A tryptophan, the only one in the target chain, sits on a helix at one end of this binding site. The target is an Rrf2 family transcriptional regulator from Bacteroidota, possibly just one domain of it, and the binder is a 64-residue minibinder with two helices.

Target sequence: MFSNAAEYAIKACIWIALNSSEDRYVTINEIIEHTHLPRAFTAKTLQTLAKNKIVNSIKGPNGGFCIMHNKPEDISLLAIVQAIDGNGLIHNCVLGLDVCSDIKPCPAHPKFKPIRNEITNFLMNTSLKDLTRGIHEKEVFLKL

Starting binder: DDFFFRDFYARRNNRRAASLRRIAPRLAGLAGDSPYSRFFRRLARFLRLFLAALEGRRDFFADD

In silico complex, binder last:
């Protein structure tokens, strides 16, 4: 189910997207300091994100993490959630993927299916840039 | 960023936030006394995370 690791991944990606550039990489220490995420989970989460090409990891004393913004299309929130939790978070609880969940058939399934579809559409159609733009624009308006 | 494009993107994010706000009470209805209440509460926590980010709230990185 939407795990703590997926929540950490979203927060870390937003921080990295807001604070990295071609010339400035965000270190794990900066991420932990400003997001208050557990170090062990943060390191593992960043490894997974780098493996799935959500973030770029650069080694060395001036290294760290950055978000690759070279393409016209941004990283979707669904891509981040799937990199951490796979598809099971969206599918396993209500689509009768197996009997071990004991959800099939369940009274919640007909009412939840349209809600899950709306959430899936939101994750698919909302990019990391859309989220960072929201934070940045409110900050600019309010602080000017 | 061009000021006109900023306003356009803010309106899109407001529509996304409104959509998430409509989903929240439907999740609360499912969460009641059902055996899936933990699942729906965690999902609601995720929606609040995205809502805070879309609305540009200053406390986004803090726990609820």
């Amino acid at each position: 189910m939407f795990s703590n690791a997926a929540e950490y991944a979203i927060k870390a990606c937003i921080w990295i997207a807001l604070n990295s550039s071609e010339d400035r990489y965000v270190t794990i220490n900066e991420i932990i300091e400003h997001t208050h995420l557990p170090r062990a989970f943060t390191a593992k989460t960043l490894q997974t994100l780098a493996k799935n090409k959500i973030v770029n990891s650069i080694k060395g004393p001036n290294g760290g993490f950055c978000i690759m913004h070279n393409k016209p299309e941004d990283i979707s929130l669904l891509a981040i959630v799937q990199a951490i939790d796979g598809n099971g978070l969206i599918h396993n609880c209500v689509l009768g993927l197996d009997v071990c969940s004991d959800i099939k058939p369940c009274p919640a399934h007909p009412k939840f299916k349209p809600i899950r579809n709306e959430i899936t559409n939101f994750l698919m159609n909302t990019s990391l840039k859309d989220l960072t733009r929201g934070i940045h624009e409110k900050e600019v308006f309010l602080k000017l | 960023d061009d000021f006109f494009f900023r306003d356009f993107y803010a309106r899109r994010n407001n529509r996304r936030a409104a959509s998430l706000r409509r989903i929240a009470p439907r999740l609360a209805g499912l969460a009641g006394d059902s055996p899936y209440s933990r699942f729906f509460r965690r999902l609601a926590r995720f929606l609040r995370l995205f809502l805070a980010a879309l609305e540009g709230r200053r406390d986004f990185f803090a726990d609820d």

All structures here are modelled, and every statement about binding is a prediction from those models, with nothing measured.

The tryptophan, target Trp15, starts out against Phe61 in the binder's tail. Binder helix 1 runs along target Ile115, Phe122 and Asp130, while helix 2 covers a mostly nonpolar surface including Phe2, Ile10, Phe112 and Leu131. Each round makes replacements in the baseline, the best binder so far, and is compared with it.

## Round 1: F46N and F50V

With F46N and F50V together in helix 2, computed binding goes down. Binder Phe46 lies against target Phe2, Ala6 and Glu7; asparagine gives up Ala6 but hydrogen bonds to Asn4 and the backbone of Phe2 and Ser3. Binder Phe50 reaches target Ile10, Leu77, Phe122 and Leu123, whereas valine meets only Phe2 and Phe122. The salt bridge from binder Arg45 to target Glu7 also goes. The new hydrogen bonds apparently cannot repay these losses, though neither replacement can be blamed individually.

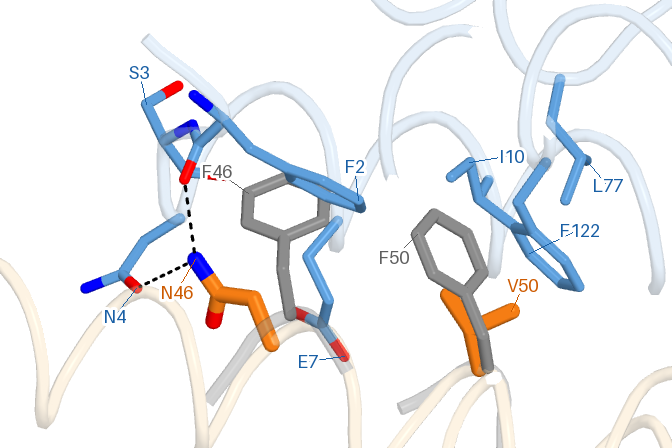
F46N and F50V near target Phe2, Asn4, Ile10 and Phe122, with old side chains gray, new ones orange and target residues blue. These views use one predicted model apiece and draw its polar contacts as dashes; only those that persist from model to model count as bonds in the text.

## Round 2: L27P

L27P sends computed binding down sharply. In the baseline, binder Leu27 rests on target Ile115, but the variant cannot be placed reliably on the target. Proline lacks the backbone NH that a helix needs, so a distorted helix 1 is a likely cause.

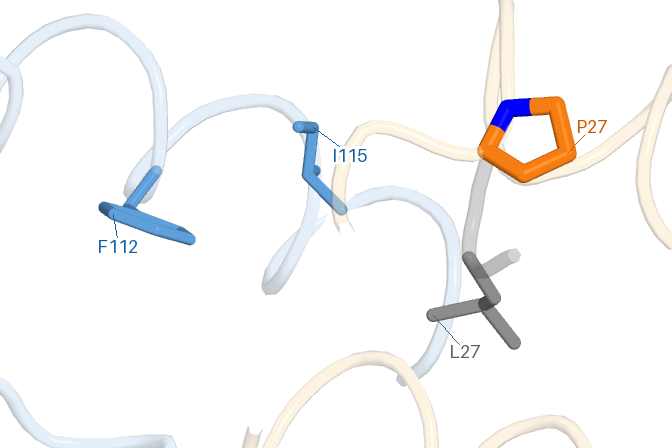
L27P with target Phe112 and Ile115.

## Round 3: L27A and F61P

Computed binding goes down when L27A is paired with F61P. The short alanine only grazes target Ile115. In the tail, binder Phe61 spreads over target Lys11, Ile14, Trp15, Leu18 and Thr35, while proline just brushes Lys11, and neighboring binder Phe60 loses that lysine. Nonpolar contact shrinks in both places, so either replacement could be responsible.

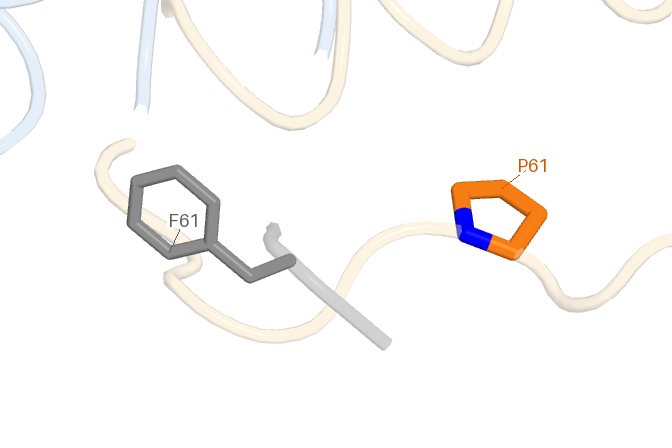
F61P, with the old binder laid onto the new pose and no target residue close enough to draw.

## Round 4: F39M and R58Y

F39M with R58Y leaves computed binding about level. Methionine at binder position 39 trades the ring's contact with target Phe112 for one with Met1. The tyrosine settles against target Ile135, where binder Arg58 has no lasting partner. A loss and a gain may be cancelling, or both may be minor. Neither replacement is kept.

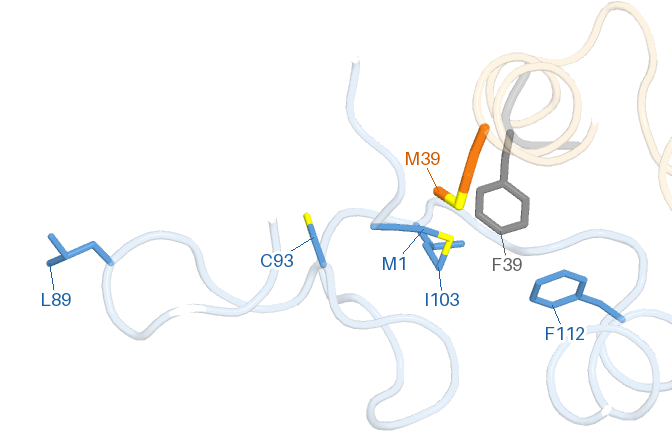
F39M with target Met1, Leu89, Cys93 and Phe112.

## Round 5: F40Y

F40Y makes computed binding go up. The ring in binder helix 2 stays on target Phe112 but no longer touches Ala108. Elsewhere, binder Leu30 picks up target His109 and Ile115, and binder Arg58 picks up Ile135. The added hydroxyl shows no hydrogen bond to the target, so the benefit may come from a small shift in how the binder sits. Tyr40 joins the baseline.

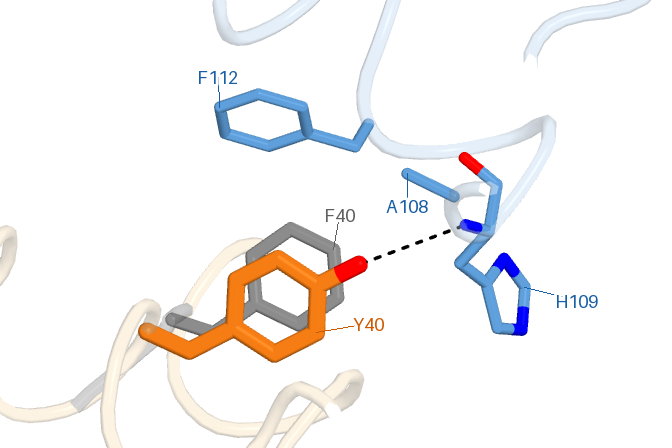
F40Y beside target Ala108, His109 and Phe112.

## Round 6: F39L

Computed binding holds roughly steady with F39L. Binder Phe39 now touches target Met1 and Phe112; leucine keeps Met1 and exchanges Phe112 for Leu95, while binder Leu47 loses target Ile119. This spot seems to offer several greasy partners, so a ring is optional. The baseline retains Phe39.

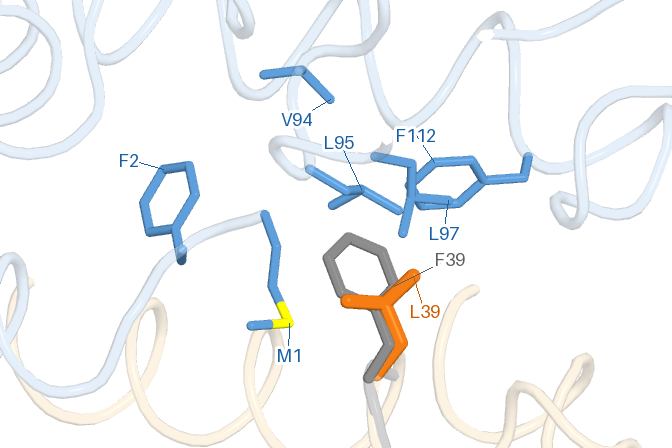
F39L among target Met1, Val94, Leu95 and Phe112.

## Round 7: L54N and F61Y

Combining L54N with F61Y drives computed binding far down, and no trustworthy pose emerges. In the baseline, binder Leu54 sits against target Phe122 and Leu131, an unwelcoming place for a polar amide. Tyrosine also adds a hydroxyl to the binder ring beside target Ile14, Trp15 and Leu18. Asparagine is the more drastic chemical change, but the pairing leaves the cause open.

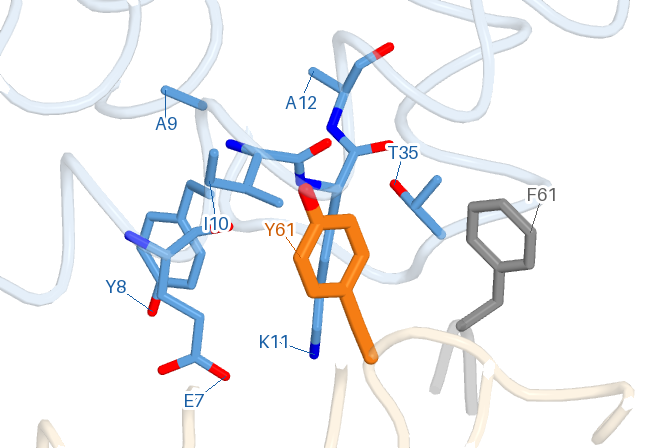
F61Y near target Tyr8, Lys11 and Thr35, with the variant laid onto the earlier design's pose.

## Round 8: F50L

F50L makes no real difference to computed binding. Leucine in binder helix 2 holds on to target Leu77 and Phe122 but lets go of Ile10 and Leu123. Binder Phe39 gains target Leu95, while binder Phe46 and Leu49 lose Ala6 and Ile10, respectively. A fairly large aliphatic side chain appears to fill enough of this pocket. Phe50 stays.

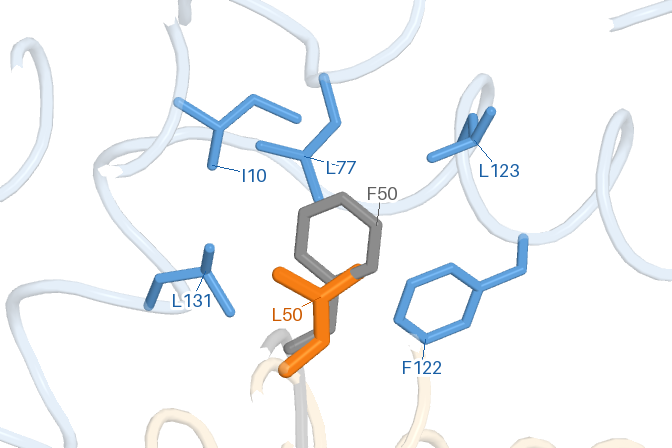
F50L with target Ile10, Leu77, Phe122 and Leu123.

## Round 9: F61V

After F61V, computed binding is about the same. Binder Phe61 covers target Ile14, Trp15, Leu18 and Thr35, and valine keeps only Trp15. The ring's wide footprint therefore seems to add little, which suggests that the drop in round 3 involves Ala27 or proline's constraint on the backbone. The valine is not adopted.

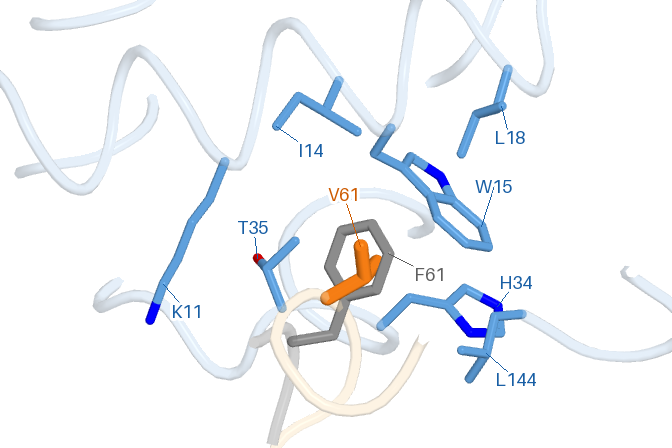
F61V facing target Ile14, Trp15, Leu18 and Thr35.

## Round 10: Y36T

Y36T takes computed binding down. From the loop between the binder's helices, Tyr36 lies against target Leu95 and Ala108, whereas threonine touches only Pro107. Binder Leu30 also slips off target Ile115, and binder Phe61 off Leu18. A small polar side chain probably cannot span this stretch of target loop as the ring does.

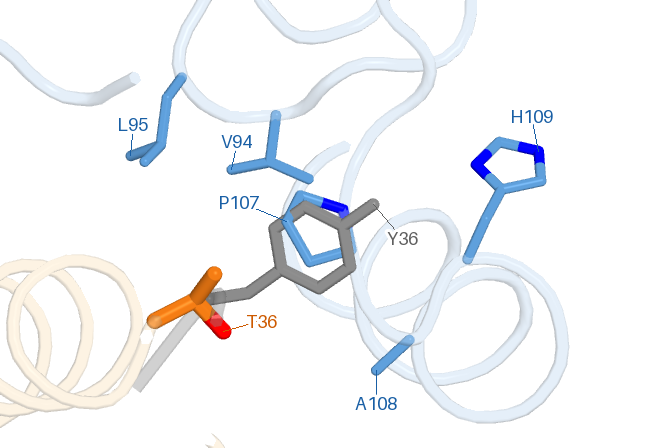
Y36T near target Leu95, Pro107 and Ala108.

## Round 11: R58K and D63P

Computed binding goes up with R58K and D63P, both in the binder's tail. Arg58 touches target Ile135 and forms a salt bridge with Glu139, while lysine finds no stable partner. Binder Asp63 pairs with target Lys11 but also sits near the like-charged Glu7; proline instead leans on target His36. Binder Phe46 adds a contact with target Val81.

Relief of charge repulsion or a stiffer tail could outweigh the lost salt bridges, but the replacements are not tested separately. Both enter the baseline.

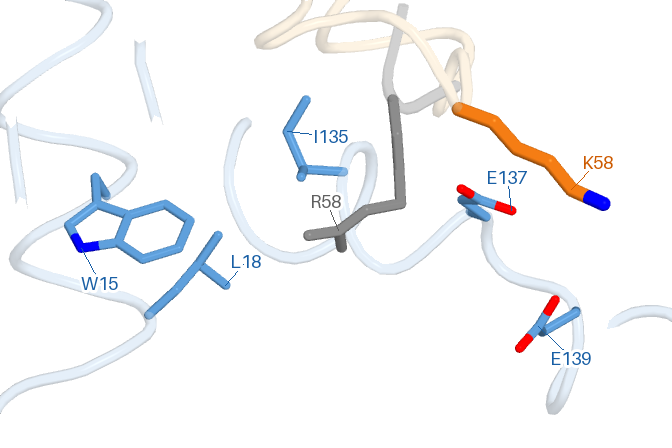
R58K with target Trp15, Ile135 and Glu139.

## Round 12: L27K and F61L

Under L27K plus F61L, computed binding goes down steeply, and the model cannot settle on a complex. Binder Leu27 is by now tucked against target Phe112 and Ile115, where a lysine would bring charge into nonpolar surroundings. Leucine at binder position 61 remains hydrophobic, like the tolerated valine. That makes Lys27 the likelier culprit, though this is an inference.

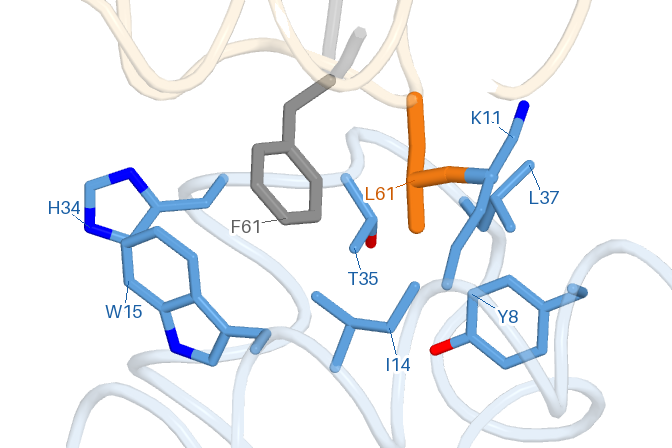
F61L with target Lys11, Ile14, Trp15 and Thr35.

## Round 13: F50L

Tried on the updated baseline, F50L leaves computed binding essentially unchanged. This time the leucine keeps target Ile10 and Leu77 and gives up Phe122 and Leu123. Binder Phe46 moves onto target Ile10, while binder Arg16 loses its hydrogen bonds to Asn125 and Thr126. Leucine seems able to cover either side of the pocket, without any advantage, so Phe50 remains.

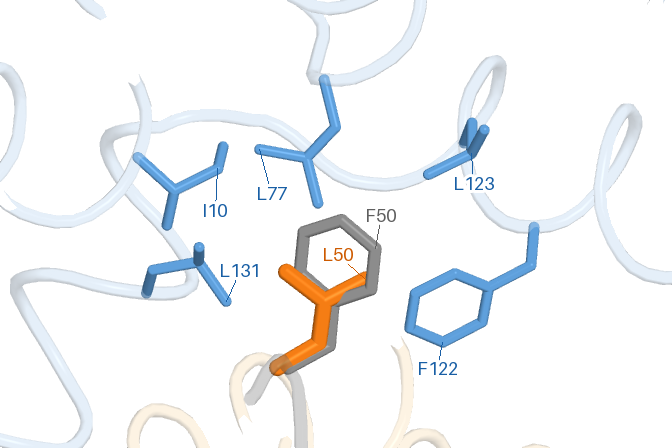
F50L amid target Ile10, Leu77, Phe122 and Leu131.

## Round 14: L20M

With L20M, computed binding goes down. Both leucine and methionine at this position in binder helix 1 lie against target Phe122, so the contacts do not explain the drop. Methionine's greater flexibility might carry a cost that branched leucine avoids.

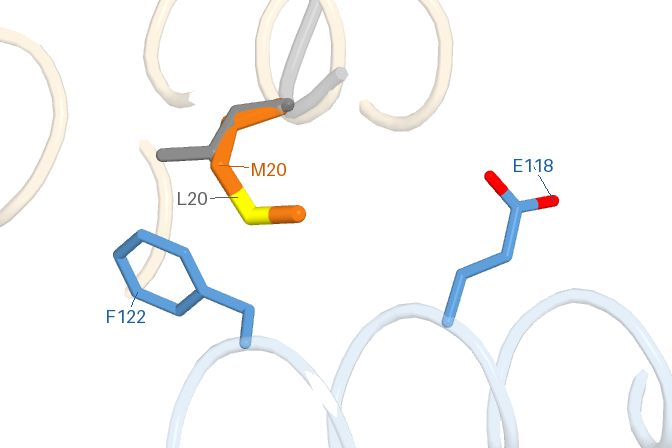
L20M next to target Glu118 and Phe122.

## Round 15: L51I

Computed binding goes up on making L51I, although neither side chain has a persistent contact with the target. The differences appear in binder helix 1. The backbone of binder Phe8 gains a hydrogen bond to target Glu137, and binder Tyr9 touches Asp130 and hydrogen bonds to Arg133. Meanwhile, binder Asn13 and Arg16 give up contacts with target Asp130, and Arg16 loses a hydrogen bond to Thr126. Isoleucine may alter how the binder's helices fit together. It is carried forward.

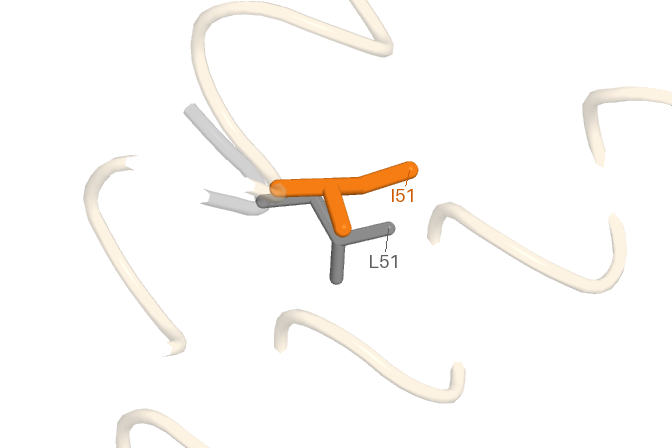
L51I, with no target residue near enough to be drawn.

## Round 16: F60Q

F60Q brings computed binding down by a wide margin. Binder Phe60 lies against target Ile14 and Lys11, whose long side chain offers nonpolar surface, and glutamine holds on to neither. Binder Phe8 and Tyr9 also lose their newly gained contacts, as binder Asn13 and Arg16 return to target Asp130. The ring looks like an anchor for the tail, with effects that reach across the interface.

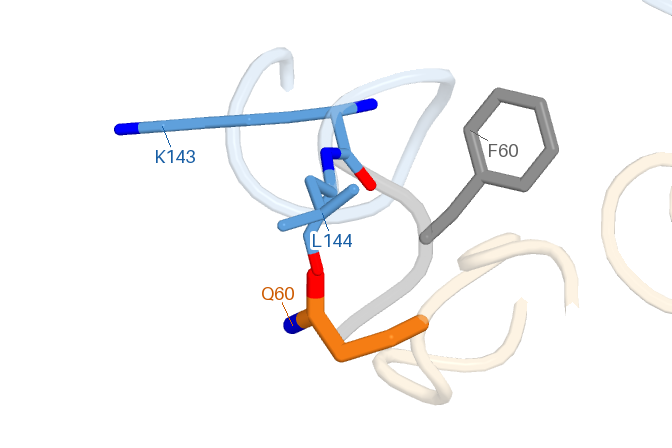
F60Q with target Lys143 and Leu144, the old binder laid onto the new pose.

## Round 17: F50L

With Ile51 in place, F50L again yields about the same computed binding. Of the ring's target partners, leucine keeps only Phe122. Binder Phe46 takes up target Ile10, which may compensate, while binder Ala10 and Leu54 lose their contacts with target Lys138. The baseline keeps Phe50.

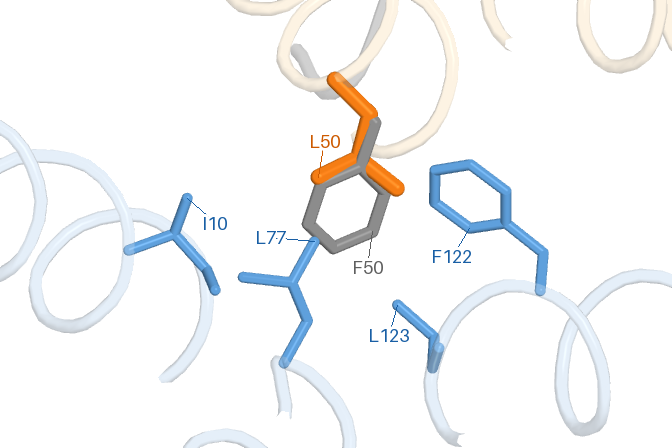
F50L alongside target Ile10, Leu77, Phe122 and Leu123.

## Round 18: D33E

Computed binding barely moves with D33E. Neither acid engages the target consistently from this binder loop, so extending the side chain while keeping its charge presumably changes little. Asp33 stays.

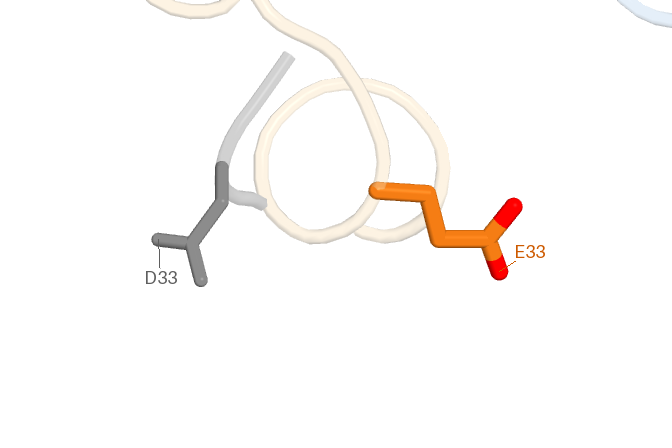
D33E, with the old binder laid onto the new pose and no target residue within drawing range.

## What this target wants

The best design is the baseline from round 15, carrying F40Y, L51I, R58K and D63P. Its computed binding is far above that of the starting binder, and its interface is predicted with confidence.

Final binder: DDFFFRDFYARRNNRRAASLRRIAPRLAGLAGDSPYSRFYRRLARFLRLFIAALEGRKDFFAPD

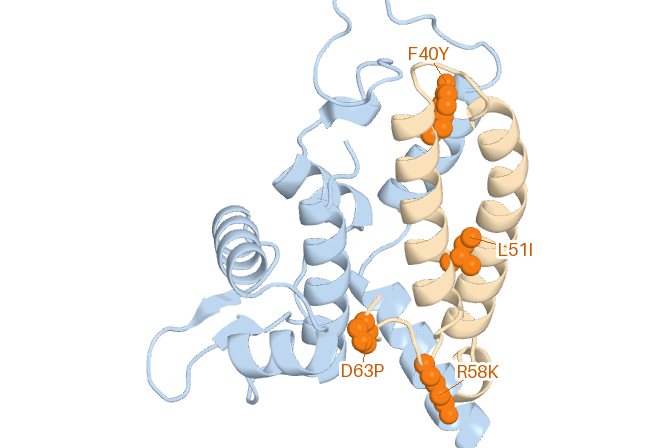
The whole final complex, with the target pale blue, the binder pale orange and side chains that differ from the start as orange spheres.

The predictions favor broad nonpolar coverage. On the binder, that means an aromatic Phe60 against target Lys11 and Ile14, Tyr36 against the loop around Leu95, and Tyr40 against Phe112. Leucine is preferred to methionine at binder position 20, facing target Phe122, and Leu27 is best left beside Phe112. Binder Phe46 and Leu54 also seem worth keeping, though they are only changed in pairs. Binder positions 39 and 50 accept leucine, and 61 accepts valine.

Polar contacts line the edges, including the untested salt bridges from binder Arg12, Arg26 and Arg45 to target Asp130, Glu118 and Glu7. The models also favor Ile51, away from the interface, and Lys58 together with Pro63 in the tail.

What they disfavor is proline at binder position 27, small or polar substitutes for Tyr36 and Phe60, and probably any polar or charged side chain pushed into the hydrophobic middle of the site.